# Fitting an antibody to the surface of CyaY

The surface in question is a helix and a neighbouring strand of CyaY, an iron-sulfur cluster assembly protein from Buchnera aphidicola subsp. Baizongia pistaciae. The binder is an antibody Fv.

Target: MKKNNSNPLKINEYHTLVNKLFLLIEENIDKNQEKCDIDCELHHNMLIINLNNTNQVIINKQESLKQIWLATKKNGYHFEYINKQWICNRTKKDFWNVLQESCVYQTNKCIQFLKNIY

Starting antibody: VH: QVQLVQSGAEVKKPGSSVKVSCKASGYTSKASAISWVRQAPGQGLEWIGGIIPYSGTTNYNAKFQGRVTITVDKSTTTAYMELSSLRSEDTAVYFCARARLFGSAYIFLVWGQGTTVTVSS VL: DIQMTQSPSSLSASVGDRVTITCKASQSISSYLAWYQQKPGKAPKFLIYAADSRASGVPDRFSGSGSGTDFTLTISSLQPEDFATYFCQQQYSSPYTFGQGTKLEIK

In silico complex, binder last:
């Protein structure tokens, strides 16, 4: 029986993909930081996006699951890498759409995240 | 849009110190670093060290440890590199660069225009 | 320190040519390699990160490849503005060392 659900990411591939994702998020914030009240902090396993006063979006590596987790005050999302996209396993939404939705209200619609800066 | 503007050219005597400034416009991310790289005449590029402005954490090339001090003034968004006990082989163009983490490593995204430092008797 | 060795040291080519520049690391650096372009009297310009990813605004005629110790930069069809010196840099561990450069000249 041919497996139809499994070529799990190798750990080095996972880290490379996550490192590229974090870089793109930070570059998007850089492009908007002069006009938007947004900043970020990068820690070993975690990127924290600070929005205006007290709101945060927290993006965690989940290495053992080869997932990315996104958390807000209200919601949590778990993303798997499928067909060259980070897809939420619950909502089936793309990571960039969830990130945009999580940030846009808190920045008065001034930030736009682009999954390809090019 | 981040831009890096460096202080002007310097002529120094051996044994003295030089302090080069690098003013960043438009960005002060807590994850950013400012790195310093030099290029001697007709030579390649040599990494000197860097600083993470938010934490003040520095990392130096061991070749320069003890002679180099990198600092940041967050209120003016300006980084400084001071090199002491200058020798003629320290003659070079000194660049600052805004760096960003990629995993555990830094990539040098935006470079300042360079500051020529000449060390001669 | 990780040594980075570029080949060739210089290269002559014509507009429209395909050019390949290599960079070898003295130990494995995984995919932590960047490429820079530098024109005389100017600061380096960031081209490639993570061995194969183009920076913002870099034309797609520039491509990078490799992992471990052996890396290449390819320019698929040279343009007049591509004549410059190219540097690789390892981003694996401090000190973040550069290759000695490859000067690309017009033939």
């Amino acid at each position: 029986m041919k497996k139809n659900n499994s070529n799990p990411l190798k750990i080095n591939e996972y880290h490379t993909l996550v490192n590229k994702l974090f870089l793109l998020i930070e570059e998007n914030i850089d492009k908007n930081q002069e006009k938007c009240d947004i900043d970020c902090e990068l820690h070993h396993n975690m990127l924290i996006i600070n929005l205006n006063n007290t709101n945060q979006v927290i993006i965690n590596k989940q290495e053992s699951l080869k997932q990315i987790w996104l958390a807000t005050k209200k919601n949590g999302y778990h993303f798997e890498y499928i067909n060259k996209q980070w897809i939420c396993n619950r909502t089936k939404k793309d990571f960039w759409n969830v990130l945009q939705e999580s940030c846009v209200y808190q920045t008065n619609k001034c930030i736009q995240f682009l999954k390809n800066i090019y | 849009q981040v831009q890096l503007v460096q202080s002007g050219a310097e002529v120094k005597k051996p044994g003295s110190s030089v302090k080069v400034s690098c003013k960043a416009s438009g960005y002060t991310s807590k994850a950013s670093a400012i790195s310093w790289v030099r290029q001697a005449p007709g030579q390649g590029l040599e990494w000197i060290g860097g600083i993470i402005p938010y934490s003040g954490t520095t990392n130096y090339n061991a070749k320069f440890q003890g002679r180099v001090t990198i600092t940041v003034d967050k209120s003016t968004t300006t980084a400084y590199m001071e090199l002491s006990s200058l020798r003629s082989e320290d003659t070079a163009v000194y660049f600052c660069a805004r760096a960003r983490l990629f995993g555990s490593a830094y990539i040098f995204l935006v470079w300042g225009q360079g500051t020529t430092v000449t060390v001669s008797s | 320190d990780i040594q980075m060795t570029q080949s060739p040291s210089s290269l002559s080519a014509s507009v429209g040519d395909r050019v390949t520049i290599t960079c070898k690391a003295s130990q494995s650096i995984s995919s932590y390699l960047a490429w820079y372009q530098q024109k005389p009297g100017k600061a380096p310009k960031f081209l490639i990160y993570a061995a194969d990813s183009r920076a913002s605004g870099v034309p797609d005629r520039f491509s990078g490849s490799g992992s471990g110790t052996d890396f290449t930069l390819t320019i698929s069809s040279l343009q007049p503005e591509d004549f410059a010196t190219y540097f690789c840099q390892q981003q694996y561990s401090s000190p973040y060392t550069f290759g000695q450069g490859t000067k690309l000249e017009i033939k």

All structures here are computer models, and the effects on binding are calculated from them, not measured. HC and LC mark the antibody's heavy and light chains, each numbered sequentially.

## HC Ser55Leu + HC Gly56Asp + LC Ser30Asn + LC Gln91Phe

What do mutations across CDR-H2, CDR-L1 and CDR-L3 accomplish together?

Prediction: The variant ranks better than the start and becomes the baseline. The starting antibody cannot be placed reliably, whereas this one can. LC Asn30 grazes target Asn12 and the other new residues make no consistent contact, so no single mutation can take the credit.

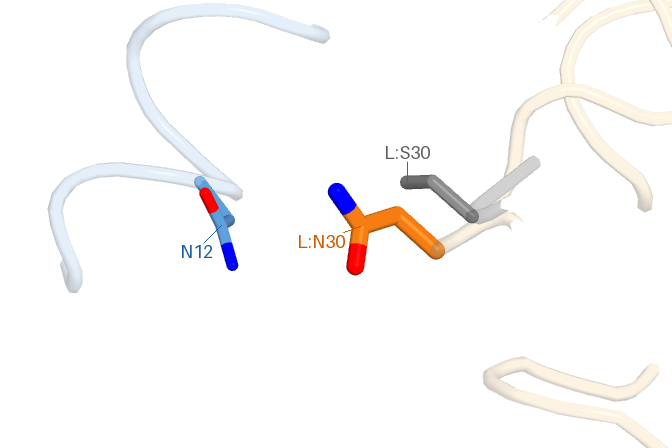
LC Ser30Asn beside target Asn12, with the old side chain gray, the new one orange and the target blue. These views use one predicted model apiece and draw its polar contacts as dashes; the discussion ignores those that don't recur across predictions.

## HC Gly26Asn

What happens when this CDR-H1 glycine acquires a side chain?

Prediction: Predicted binding is weaker, so glycine stays. It lightly touches target Glu34, and with asparagine the antibody's placement becomes uncertain. The loop may need glycine's small size or backbone freedom.

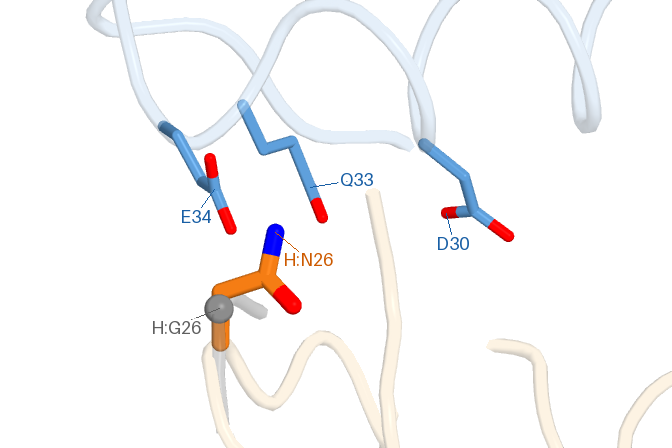
HC Gly26Asn with target Asp30, Gln33 and Glu34, the old binder overlaid on the new pose.

## HC Ile107Leu

Does moving a methyl branch in CDR-H3 matter?

Prediction: The mutation is expected to enhance affinity and is kept. Isoleucine rests against target Leu23, while leucine only brushes it. Lighter contact does not explain the gain; perhaps leucine suits the loop's shape.

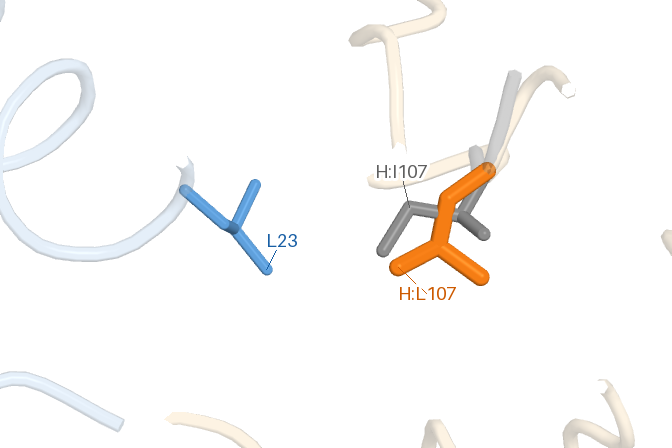
HC Ile107Leu beside target Leu23.

## HC Tyr54Leu + HC Ser104Asp + HC Ala105Gly + HC Leu109Thr

How does changing CDR-H2 and CDR-H3 together play out?

Prediction: The variant ranks worse and is dropped. HC Leu54 meets target His43 where tyrosine had no stable partner, HC Thr109 gives up leucine's glancing contacts, and the other two positions stay unengaged. The antibody shifts, and HC Arg98 and Arg100 lose their salt bridges to target Glu27, a plausible cost.

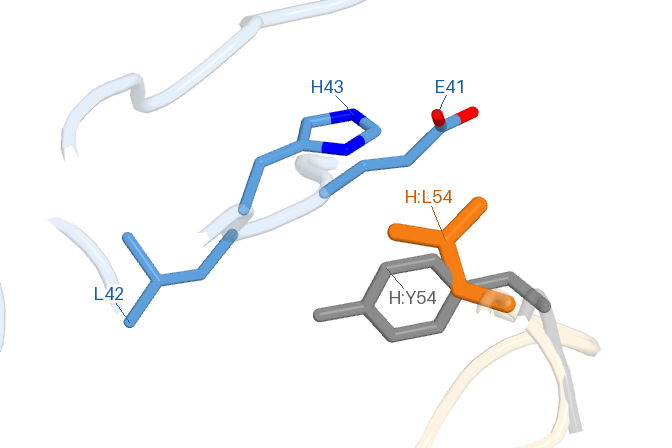
HC Tyr54Leu with target Glu41, Leu42 and His43, the old binder overlaid on the new pose.

## HC Ser104Ala + LC Asn30Ser + LC Asp52Thr

What follows from trimming two polar side chains and neutralizing another?

Prediction: Predicted affinity decreases sharply, and the baseline stands. No dependable binding mode remains. Losing the salt bridge from LC Asp52 in CDR-L2 to target Lys20 is a likely cause, though not isolated: LC Asn30 only skims the target, and HC Ser104 has no regular partner.

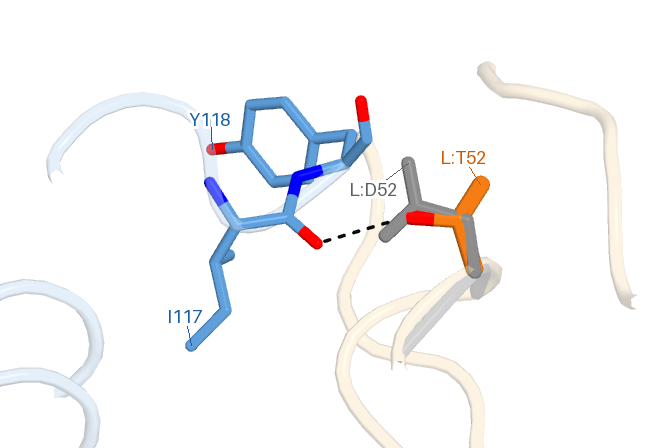
LC Asp52Thr with target Ile117 and Tyr118, the old binder overlaid on the new pose.

## HC Arg100Lys + LC Tyr49Phe + LC Ser56Trp

How do two conservative swaps combine with a bulky CDR-L2 residue?

Prediction: The variant ranks about the same and is not adopted. HC Arg100 pairs with target Glu26, Glu27 and Asp30, while lysine keeps only the Asp30 salt bridge. LC Phe49 lies against target Leu23 as tyrosine does, and LC Trp56 trades target Tyr118 for Asn28, Lys31, Leu114 and Ile117. New packing may offset lost charge pairing.

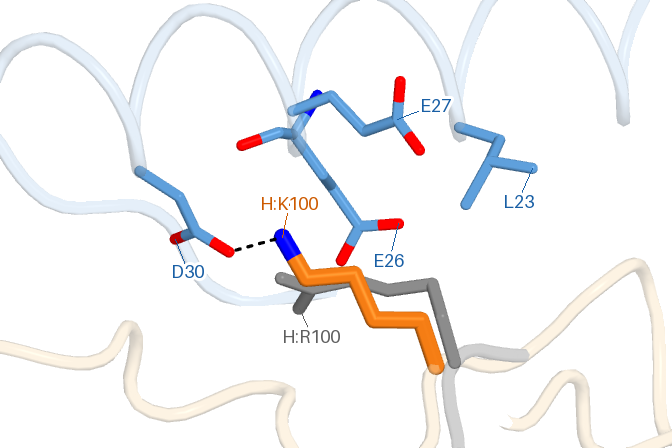
HC Arg100Lys with target Leu23, Glu26, Glu27 and Asp30.

## HC Ser104Asp + LC Ser53Thr

What if one serine becomes acidic and another gains a methyl group?

Prediction: Predicted affinity is essentially unchanged, and both serines stay. LC Thr53 preserves the hydrogen bond to target Lys20, and HC Asp104 gains one to target His44. The antibody shifts, bringing CDR-H2 onto the strand but breaking the salt bridges to target Glu27, effects that may cancel.

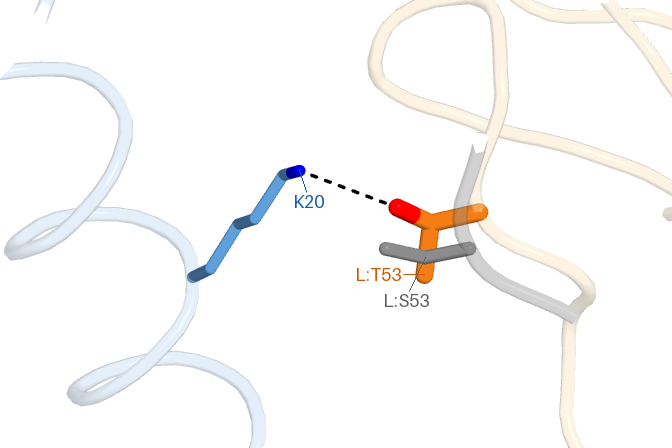
LC Ser53Thr beside target Lys20.

## LC Tyr49Trp + LC Asp52Gln + LC Arg54Val

What do a larger ring and fewer charges do around CDR-L2?

Prediction: Predicted binding is far weaker, so the variant is discarded. In the baseline, framework LC Tyr49 sits against target Leu23, LC Asp52 pairs with target Lys20, and LC Arg54 grazes target Tyr118. The variant has no reliable placement. Removing the aspartate is again suspect, though tryptophan's bulk could contribute.

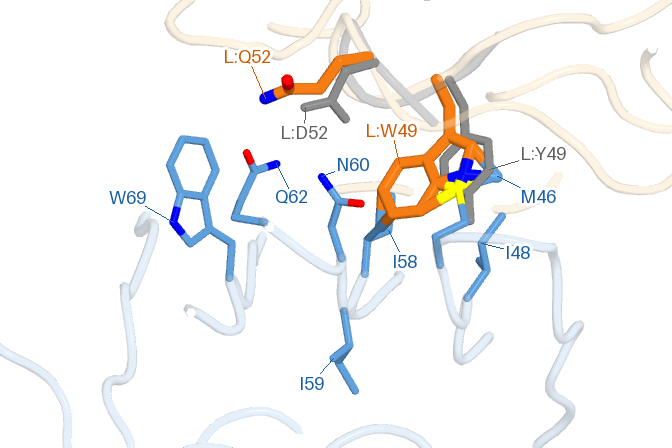
LC Tyr49Trp + LC Asp52Gln with target residues including Met46, Ile58 and Trp69, the old binder overlaid on the new pose.

## HC Ala33Gly + HC Ala105Gly + HC Leu109Thr

What comes of smaller residues in CDR-H1 and CDR-H3?

Prediction: Predicted affinity increases, giving a new baseline. Neither the alanines nor the glycines engage the target, and HC Thr109 keeps just a faint contact with target Glu27. Elsewhere, HC Tyr54 settles onto target Glu41 and Leu42, and HC Leu55 onto His43. Smaller residues may permit this packing, which seems to outweigh losing the links from HC Arg98 to target Glu27 and from HC Gly103 to target Asn19.

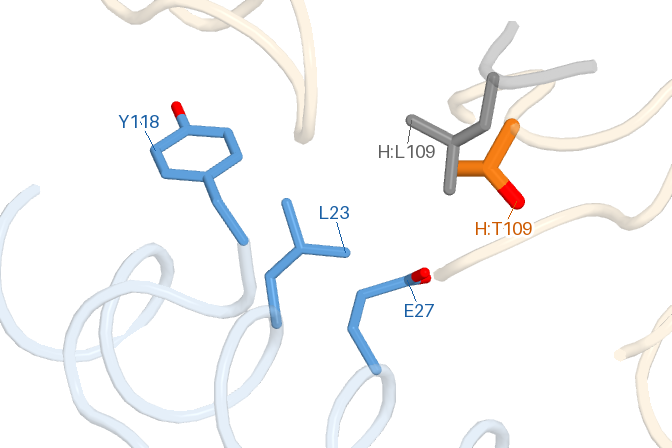
HC Leu109Thr with target Leu23, Glu27 and Tyr118.

## LC Ser94Asn

Does an amide in CDR-L3 make a difference?

Prediction: The mutation is predicted to be harmless, but is not retained. Neither residue holds a contact with the target, which fits the level result, although HC Tyr27 stops packing against target Gln33.

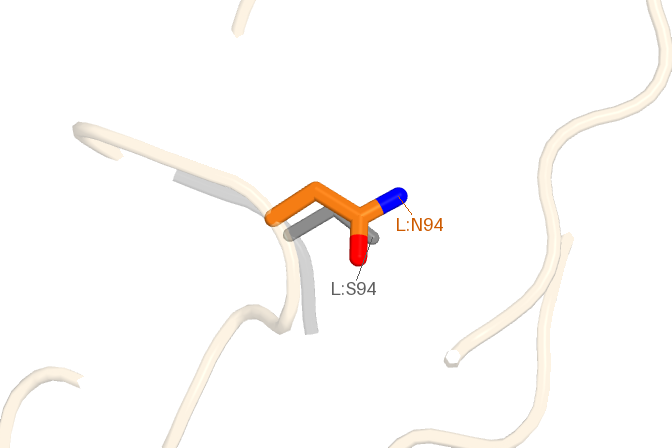
LC Ser94Asn, with no target residue near enough to draw.

## HC Thr28Arg + HC Leu101Arg

How do added arginines in CDR-H1 and CDR-H3 fare?

Prediction: The variant ranks level with the baseline, which stays. Where the old residues only skim the surface, HC Arg28 hydrogen-bonds to the target backbone at Gln33 and Cys36, and HC Arg101 at Leu42 and His43. However, LC Ser53 loses its bond to target Lys20. That loss and the cost of desolvating arginine may absorb the gains.

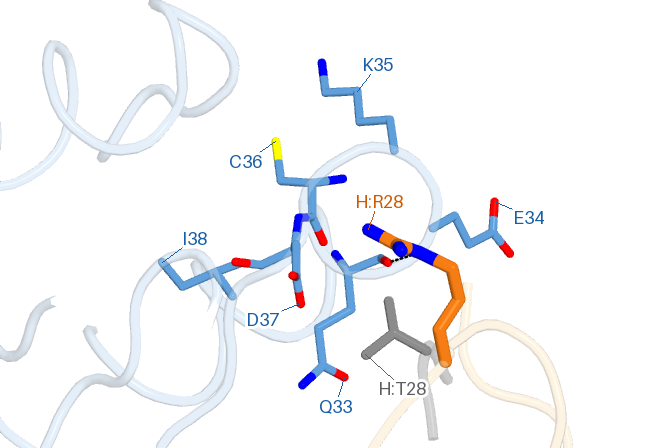
HC Thr28Arg with target residues Gln33 through Ile38.

## HC Tyr54Leu

What does this CDR-H2 mutation do on its own?

Prediction: It is expected to reduce affinity, and tyrosine remains. Tyrosine covers target Glu41 and Leu42 and hydrogen-bonds to the Leu42 backbone. Leucine keeps only Glu41, and neighbouring HC Leu55 leaves target His43. The strand appears to favor a larger side chain capable of hydrogen bonding.

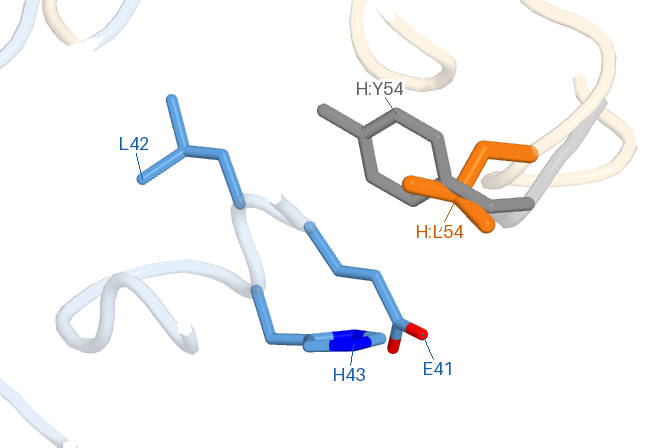
HC Tyr54Leu with target Glu41, Leu42 and His43.

## HC Ser104Asp + HC Tyr106Gln

What if CDR-H3 becomes more polar?

Prediction: The variant ranks slightly better and is carried forward. Neither position contacts the target consistently, before or after, so the contacts leave this small gain unexplained.

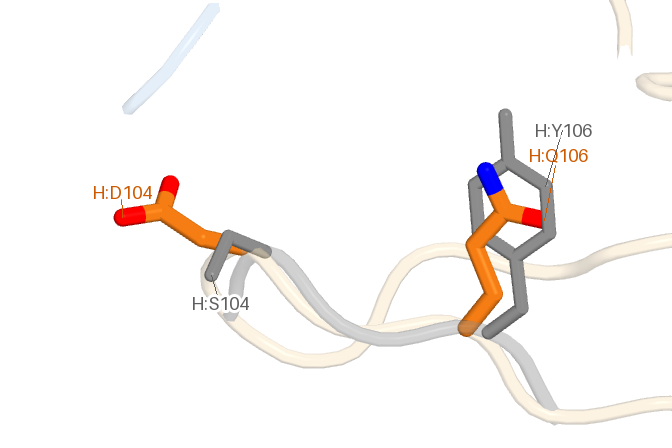
HC Ser104Asp + HC Tyr106Gln, with no target residue near enough to draw.

## HC Ser29Tyr

How does an aromatic ring suit this CDR-H1 position?

Prediction: The mutation is predicted to be harmful and is left out. Serine brushes target Gln33 and Asp39, while tyrosine finds no lasting partner. Packing appears along the target helix but is lost at Gln33, Glu41 and His43, suggesting that the ring disturbs the heavy-chain loops.

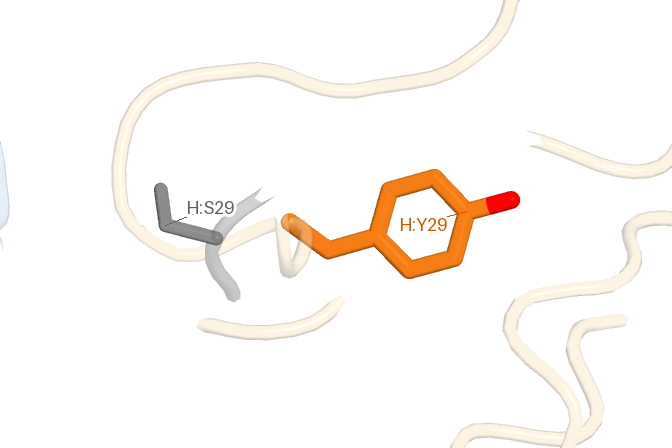
HC Ser29Tyr, the old binder overlaid on the new pose, with no target residue near enough to draw.

## HC Arg100Gln + HC Leu107Ile + HC Thr109Leu + LC Asn30Ser

What happens when an arginine turns neutral and three positions revert?

Prediction: The variant ranks far worse, and the baseline holds. The antibody can no longer be placed with confidence. Glutamine cannot reproduce HC Arg100's salt bridges to target Glu26, Glu27 and Asp30, a probable cause. The other positions contact little, but their reversions undo parts of earlier gains and may also matter.

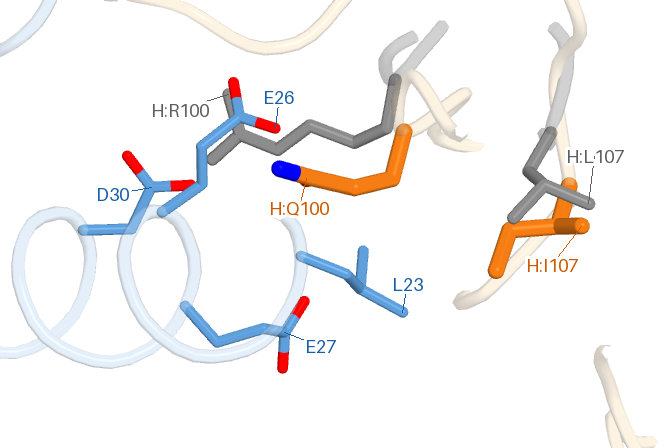
HC Arg100Gln + HC Leu107Ile with target Leu23, Glu26, Glu27 and Asp30.

## What does CyaY want from a binder?

The best design is the baseline reached with HC Ser104Asp + HC Tyr106Gln. It ranks far better than the start, and its interface is modelled with moderate confidence.

Final antibody: VH: QVQLVQSGAEVKKPGSSVKVSCKASGYTSKASGISWVRQAPGQGLEWIGGIIPYLDTTNYNAKFQGRVTITVDKSTTTAYMELSSLRSEDTAVYFCARARLFGDGQLFTVWGQGTTVTVSS VL: DIQMTQSPSSLSASVGDRVTITCKASQSINSYLAWYQQKPGKAPKFLIYAADSRASGVPDRFSGSGSGTDFTLTISSLQPEDFATYFCQQFYSSPYTFGQGTKLEIK

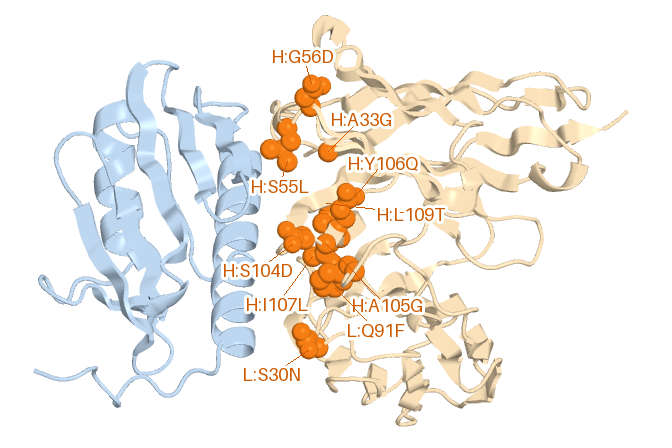
The final complex, with the target pale blue, the binder pale orange and side chains that differ from the start as orange spheres.

Along the helix, the predictions favor complementary charges. HC Arg100 faces target Glu26, Glu27 and Asp30, supported at Asp30 by HC Arg98, while acidic LC Asp52 and the hydroxyl of LC Ser53 meet target Lys20. Aromatic rings supply packing: LC Tyr49 on target Leu23, HC Phe102 on target Asn19 and Lys20, and HC Tyr27 on target Gln33. Along the strand, the models favor HC Tyr54 with hydrophobic HC Leu55 beside it.

The predictions argue against enlarging HC Gly26 or HC Ser29 and against replacing HC Tyr54 with leucine. Neutralizing HC Arg100 or LC Asp52 also looks costly, though both are tested only in combinations. Added contacts bring no predicted gain in several variants that give up existing ones.